Student: What is the starting design, and how does it sit on its target?

The target is TusC, a sulfurtransferase complex subunit from Oceanospirillales: MMSEQRILIIVRHPPIGSSWVREALEAALVGAALGQSISLLFMGEGVLALLPDQQTGPLGQKGTGAMIDVLPLYDIEQIHVDQESLERLGLRQEQLNCETRLASPVNLITQHDLVLNF

The starting binder is a nanobody: QVQLVETGGGLVQPGGSLKLSCAASGSLANFDIVGWYRQAPGKQRELVATMYRDLGAISEDSVKGRFTISRDNAKNTVYLQMNSLKPEDTAVYYCNALTFGDDVEIYWGQGTQVTVSS

Co-folded model of the target and the binder:
Amino acid sequence: MMSEQRILIIVRHPPIGSSWVREALEAALVGAALGQSISLLFMGEGVLALLPDQQTGPLGQKGTGAMIDVLPLYDIEQIHVDQESLERLGLRQEQLNCETRLASPVNLITQHDLVLNF
Amino acid sequence: QVQLVETGGGLVQPGGSLKLSCAASGSLANFDIVGWYRQAPGKQRELVATMYRDLGAISEDSVKGRFTISRDNAKNTVYLQMNSLKPEDTAVYYCNALTFGDDVEIYWGQGTQVTVSS
Repeated sequence: MMSEQRILIIVRHPPIGSSWVREALEAALVGAALGQSISLLFMGEGVLALLPDQQTGPLGQKGTGAMIDVLPLYDIEQIHVDQESLERLGLRQEQLNCETRLASPVNLITQHDLVLNF
Repeated sequence: QVQLVETGGGLVQPGGSLKLSCAASGSLANFDIVGWYRQAPGKQRELVATMYRDLGAISEDSVKGRFTISRDNAKNTVYLQMNSLKPEDTAVYYCNALTFGDDVEIYWGQGTQVTVSS
């Protein structure tokens, strides 16, 4: 088996209006299930994925919150959020629906072997 | 809707072996990620092993080399082969499955007791 790689998954797109956040979270869960070291960074409008789930649409569609809630089950505990993005959106870290660490994108990128952008 | 039922638990002497089975009921066609968790009295539930489809499987360090996860897609069944059992392995073992799609679904079994004692 190949050695463990440190993978950073960057989430930039909002959770509604596209499948990008879902694809990022799937990649994270698959990577962890295959034994890779997964870290996540939410920035830009991607930070909105960390807000508490709300039903959207007439059918009560599920959001990405369920995927975020299961991340710790797969030992994905390195969940980072860009402080500048929070400030730009008028959000505070305490409003997020999971434990996060503030981080600089540049610093995180240099600490990882592979970076995937979503 | 899918239900997971674990079987195969029981009392075993140290150094012994058990094979746990987790059968899916209903129409579960595809597990994307399957796993086994355990919870000892007074402890948090912890991950034991995971498998992503047919591509790869890992076991956590505490059981590496002793426990092996596998699946039989034709029977919709997940297994955990547990060898060289130790008293520290005493816990309730839970099967878990995750499916991707338009909506992420997480399924848990009710658990099966494994007791390793003289």

Tutor: Every structure and binding change here comes from computation, not measurement. With each chain numbered sequentially, the binder covers a largely hydrophobic, helical patch. Its I33 in CDR1, T50 and Y52 in CDR2, and L98 and F100 in CDR3 lie against target L29, V30, A33, L34 and Y74. Framework residues Y37 and W108 meet target L73.

Student: The first trial is Y52K+G56H, both in CDR2. What do the old residues touch?

Tutor: Y52 rests on target V30 and L34, while G56 only grazes that leucine. The variant is predicted to bind far worse than the parent, the best design so far, and has no reliable pose. A charge against nonpolar side chains is a plausible cause, though the histidine may contribute.

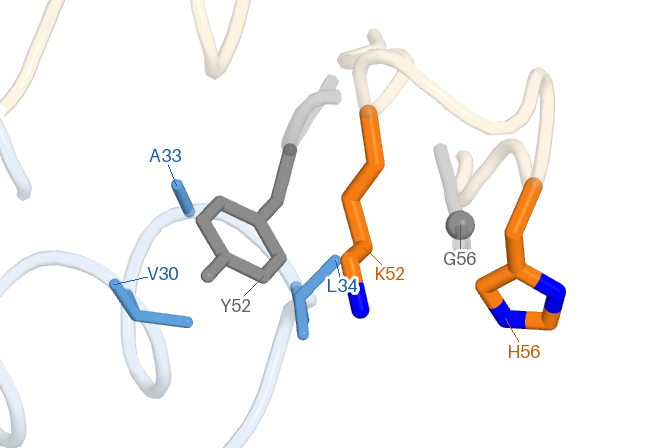
Y52K+G56H beside target V30, A33 and L34, with old side chains gray, new ones orange and target residues blue. In every panel, a dashed line is a polar contact in that particular model; the description keeps to bonds found in a majority of the models.

Student: What about Y52G alone, removing the ring from target V30 and L34?

Tutor: It scores far below the parent, with no convincing placement. Glycine probably leaves those hydrophobic residues uncovered.

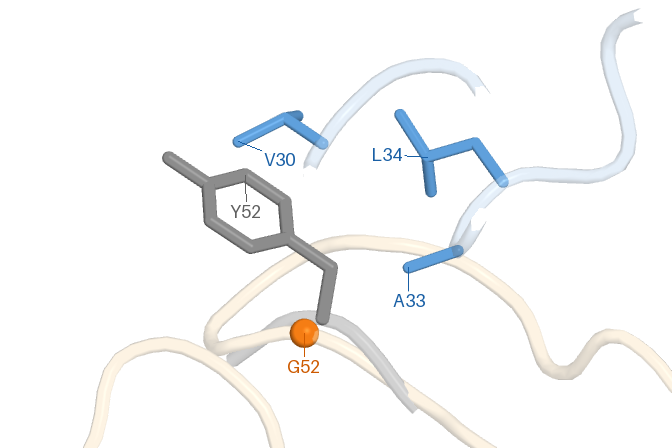
Y52G overlaid on the parent's pose, near target V30, A33 and L34.

Student: How does F100H+V104A fare in CDR3?

Tutor: F100 spans target E26, L29, V30 and M67, and V104 also touches M67. The pair is expected to reduce affinity sharply, and the pose becomes uncertain. Both substitutions give up nonpolar surface, so either could be responsible.

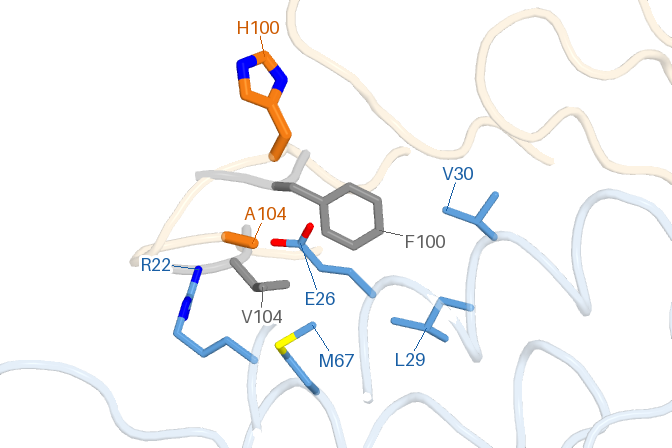
F100H+V104A overlaid on the parent's pose, near target E26, L29, V30 and M67.

Student: And I33L+T50K+L98F+I106Q?

Tutor: Binder I33, T50 and L98 surround target Y74. T50 also hydrogen-bonds to the backbone of target A33, and I106 contacts target V70. This comes out far behind in the prediction, without a dependable pose. Lysine may be hard to bury there, but four substitutions obscure the cause.

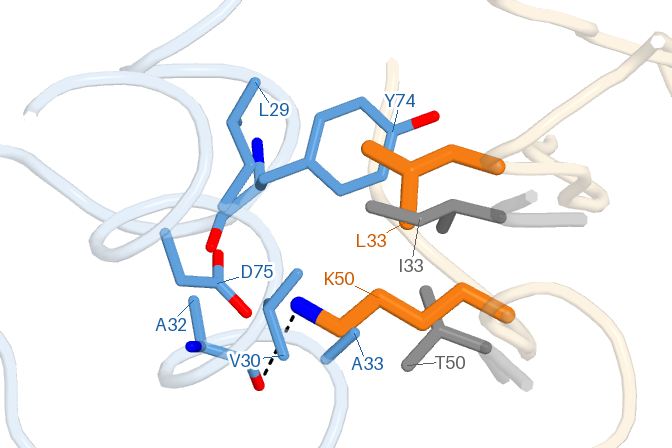
T50K and I33L near target L29, A33, Y74 and D75.

Student: Binder I33 nestles among target L29, A33 and Y74. What does I33F do?

Tutor: It is expected to hurt badly, and no clear pose emerges. Phenylalanine is still hydrophobic, so I infer a problem of shape: the space may be too tight for a ring.

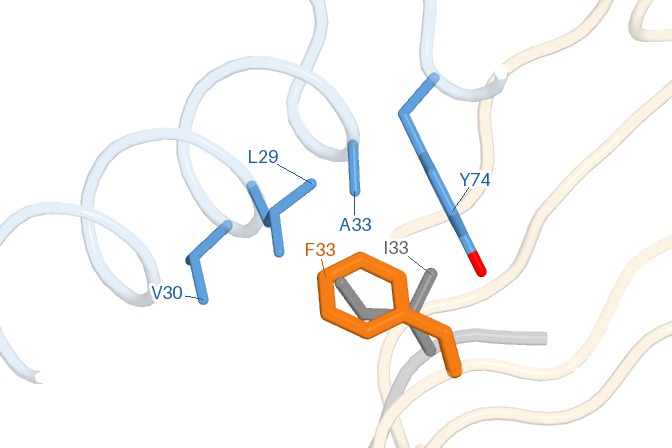
I33F among target L29, V30, A33 and Y74.

Student: What happens with I33W+Y52F+F100N+D102Y?

Tutor: The first three sit on the helix carrying target L29 and V30, while D102 makes a backbone hydrogen bond with target R22. Predicted binding is much worse, and placement is unresolved. Tryptophan may crowd position 33, but this cannot tell us whether Y52F alone is tolerated.

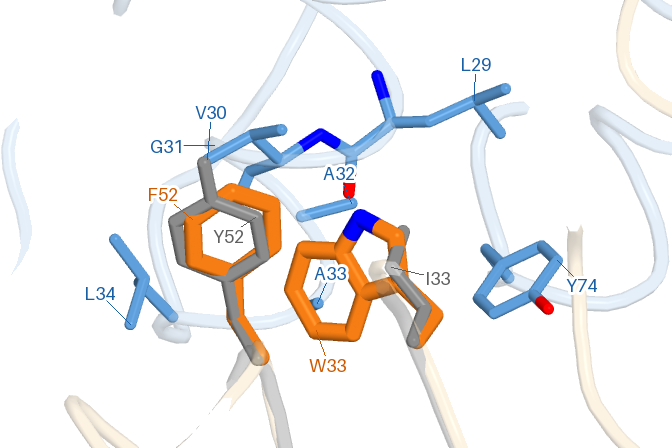
I33W and Y52F overlaid on the parent's pose, near target L29, V30, A33, L34 and Y74.

Student: In CDR3, L98 leans on target Y74, and the backbone of G101 hydrogen-bonds to target R22. How about L98M+G101E?

Tutor: That scores well below the parent and yields no trustworthy pose. Methionine might fit less snugly, or the loop might need glycine's flexibility.

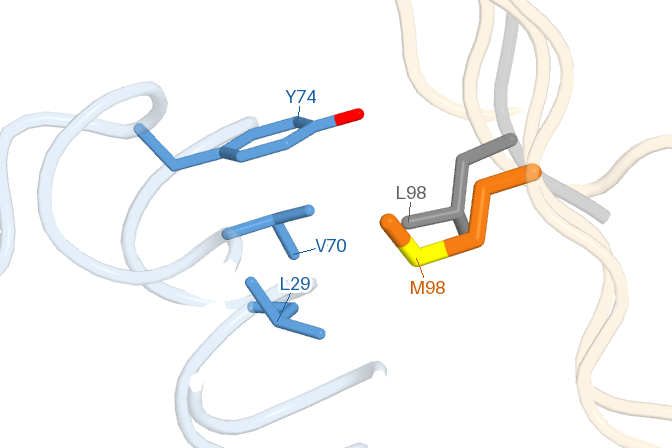
L98M near target L29, V70 and Y74.

Student: Binder A29, in CDR1, has no steady contact with the target. What does A29S do?

Tutor: It is predicted to bind better and becomes the parent. Serine makes no steady contact either, so the contacts don't explain the gain.

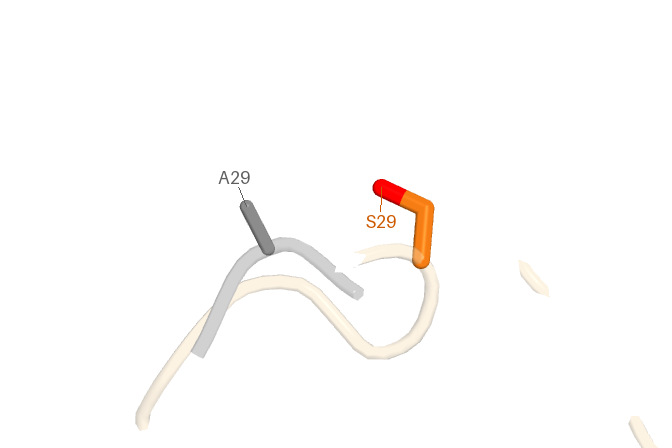
A29S with the old binder overlaid on the new pose, and no target residue close enough to draw.

Student: What follows from I58K+F100T?

Tutor: I58, in CDR2, lies against the target's loop residue G35, and F100 covers the helix around target L29. The pair is expected to reduce affinity greatly, leaving the pose in doubt. Threonine probably covers too little, although the lysine could also matter.

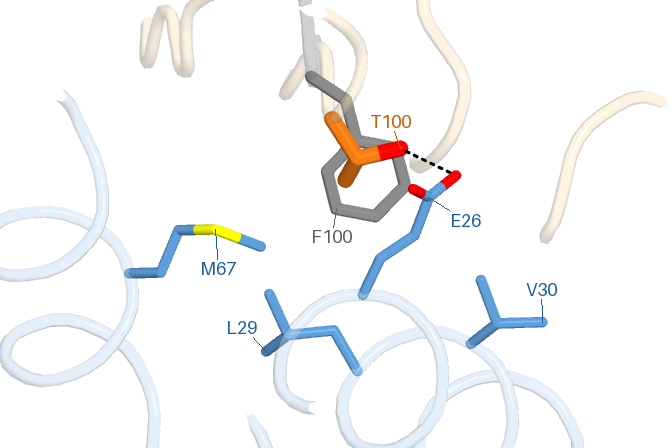
F100T near target E26, L29, V30 and M67.

Student: And I33F+L98R+D102N+I106L?

Tutor: I33 and L98 flank target Y74, D102 brushes target R22, K62 and G63, and I106 meets target V70 and L73. The variant falls far behind in the prediction, with no settled pose. I33F was already heavily penalized alone, so we learn little about the others.

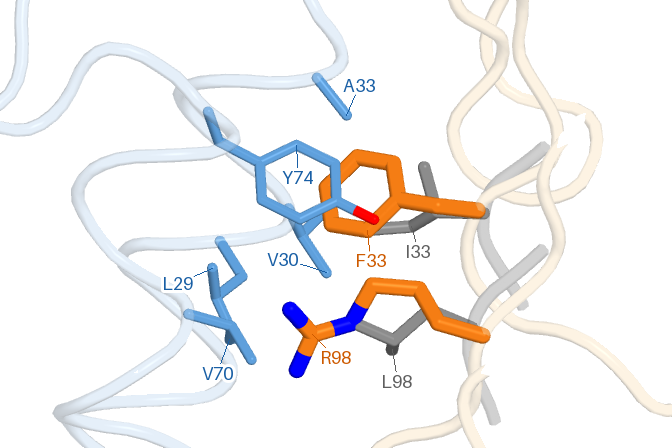
I33F and L98R overlaid on the parent's pose, near target L29, A33, V70 and Y74.

Student: In A57N+V104M, the CDR2 alanine has no steady contact and the valine touches target M67. What is the outcome?

Tutor: It is expected to enhance affinity, and both substitutions are carried forward. N57 now rests on target L34 and G35. M104 reaches target A66, M67 and V70, while I106 loses V70. The longer side chains seem to extend the interface, but the credit cannot be divided.

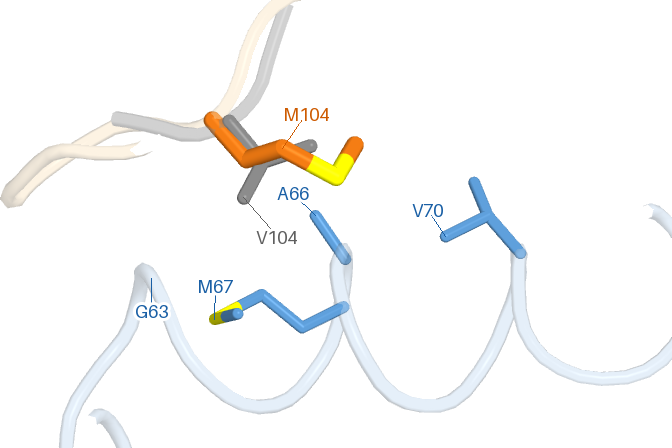
V104M near target G63, A66, M67 and V70.

Student: What about L28I, at a CDR1 position without steady target contact?

Tutor: It scores about level with the parent and is not kept. I28 also makes no steady contact. Binder I33 picks up target V30, with no evident benefit.

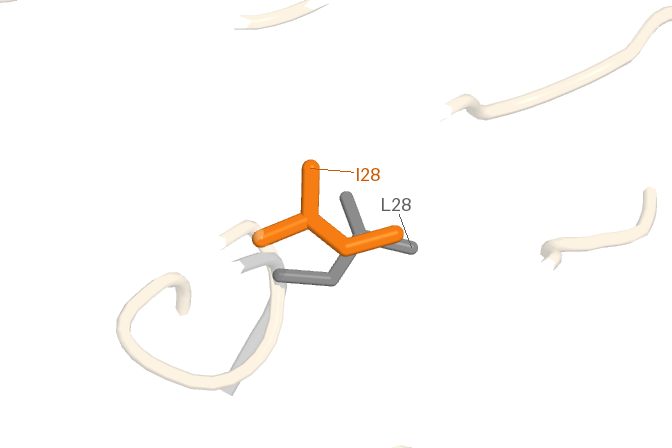
L28I, with no target residue close enough to draw.

Student: How does I33F+T50L+Y52L+G101D do?

Tutor: I33 and T50 share target A33 and Y74, Y52 covers target V30 and L34, and G101 skims target R22 and E26. The set is expected to hurt severely, and its pose is unreliable. I33F might suffice to explain that, though leucine also lacks the hydroxyl of T50.

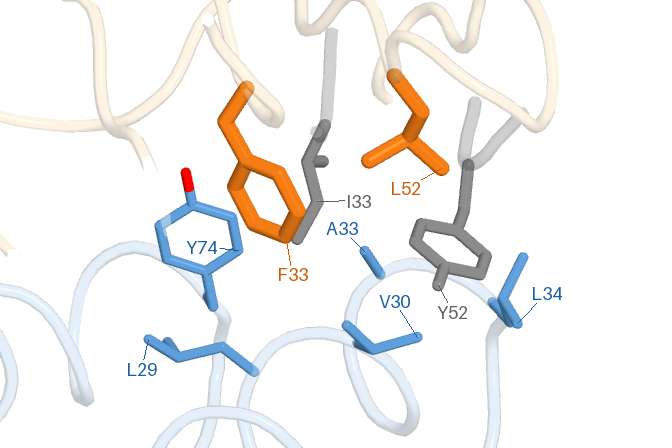
I33F and Y52L near target L29, V30, A33, L34 and Y74.

Student: Y52Q puts an amide where the ring meets target V30 and L34. What then?

Tutor: It is predicted to bind far worse, with no credible pose. Together with Y52G, this suggests that the spot needs a broad nonpolar face, which a flexible polar chain cannot supply.

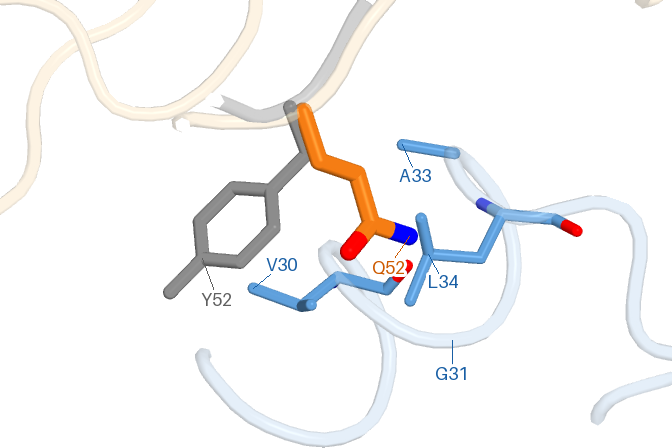
Y52Q overlaid on the parent's pose, near target V30, A33 and L34.

Student: And V34L+R53G+L55I+M104W?

Tutor: Binder V34 in CDR1 and R53 in CDR2 make no steady contact. L55 touches target L34, and M104 lies on target A66, M67 and V70. This comes out ahead in the prediction and becomes the parent.

W104 bridges two target helices, touching L25, E26 and L29 on one and M67 and V70 on the other. Binder L98 gains target L29 and I106 regains V70, while F100 gives up M67. I55 keeps the old contact, and binder L34 and G53 have no steady ones. The broad tryptophan ring is the likeliest contributor, but it is not tested alone.

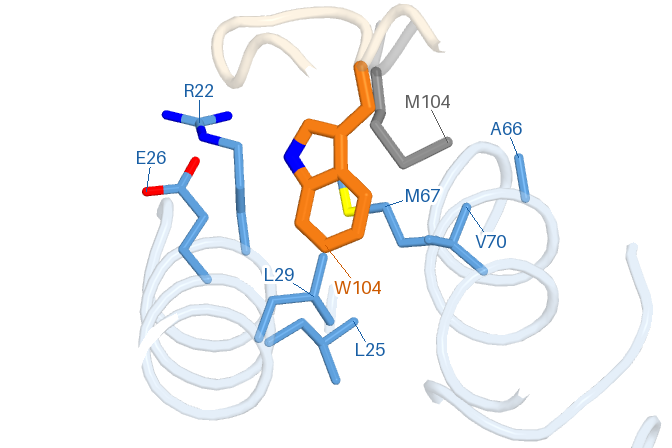
M104W among target L25, E26, L29, M67 and V70.

Student: What does Y52V+I55L+F100Y+G101L give?

Tutor: Y52 and I55 share target L34, F100 lies on target E26, L29 and V30, and G101 lightly meets target R22 and E26. The variant scores far below the parent and cannot be placed with confidence. Losing the ring at 52 fits the earlier pattern, though the others may add to it.

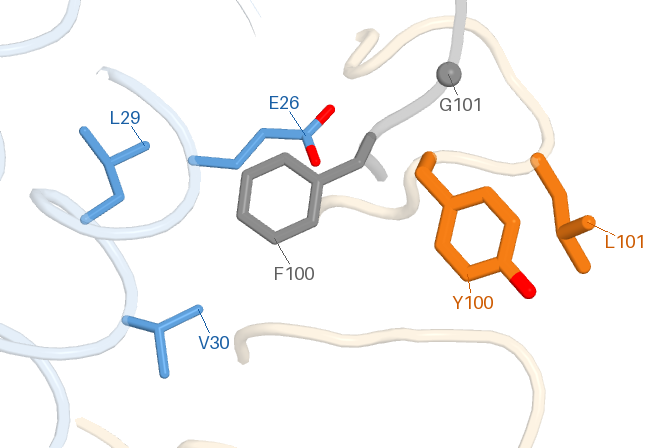
F100Y and G101L overlaid on the parent's pose, near target E26, L29 and V30.

Student: Binder L98 now touches target L29 and Y74. What about L98W?

Tutor: It is expected to reduce affinity, so leucine stays. W98 adds target M67 and V70, and the G101 backbone hydrogen-bonds to target E26. However, W104 trades target L25 and E26 for K62 and A66, and N57 loses target G35. The new ring probably pushes W104 out of a better position.

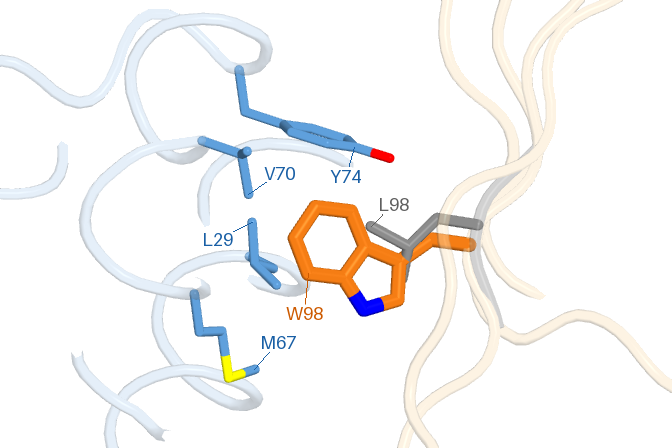
L98W near target L29, M67, V70 and Y74.

Student: Which design is best overall?

Tutor: The one carrying A29S+V34L+R53G+L55I+A57N+V104W relative to the start. It is predicted to bind far better than the starting design, with a confidently modelled interface.

Its sequence is: QVQLVETGGGLVQPGGSLKLSCAASGSLSNFDILGWYRQAPGKQRELVATMYGDIGNISEDSVKGRFTISRDNAKNTVYLQMNSLKPEDTAVYYCNALTFGDDWEIYWGQGTQVTVSS

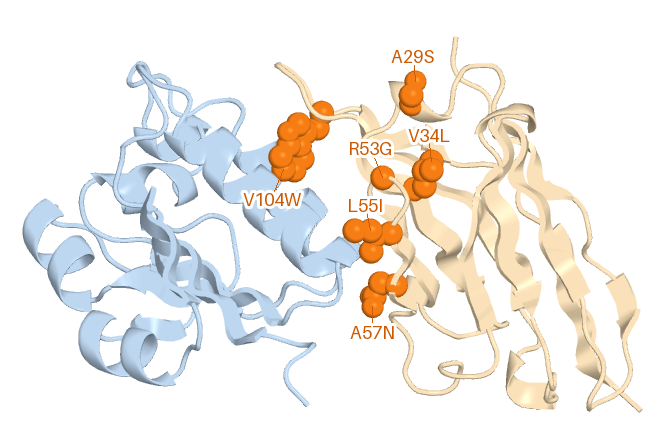
The final complex, with the target pale blue, the binder pale orange and side chains that differ from the start as orange spheres.

Student: So what does this target want from a binder?

Tutor: The predictions favor closely fitted hydrophobic cover. On the binder, that means isoleucine at 33 and leucine at 98 against target L29 and Y74, and tyrosine at 52 over target V30 and L34. Phenylalanine at 100 and a large nonpolar residue at 104 also appear favored, though the evidence comes from combined substitutions. T50 and Y37 supply hydrogen bonds to the target's backbone, while I55, N57, I106 and W108 line the edges.

The predictions argue against glycine or a flexible polar chain at 52, phenylalanine at 33 and tryptophan at 98. Extra bulk seems welcome at 104, where it can span two helices, but not beside target Y74, where the fit already looks tight.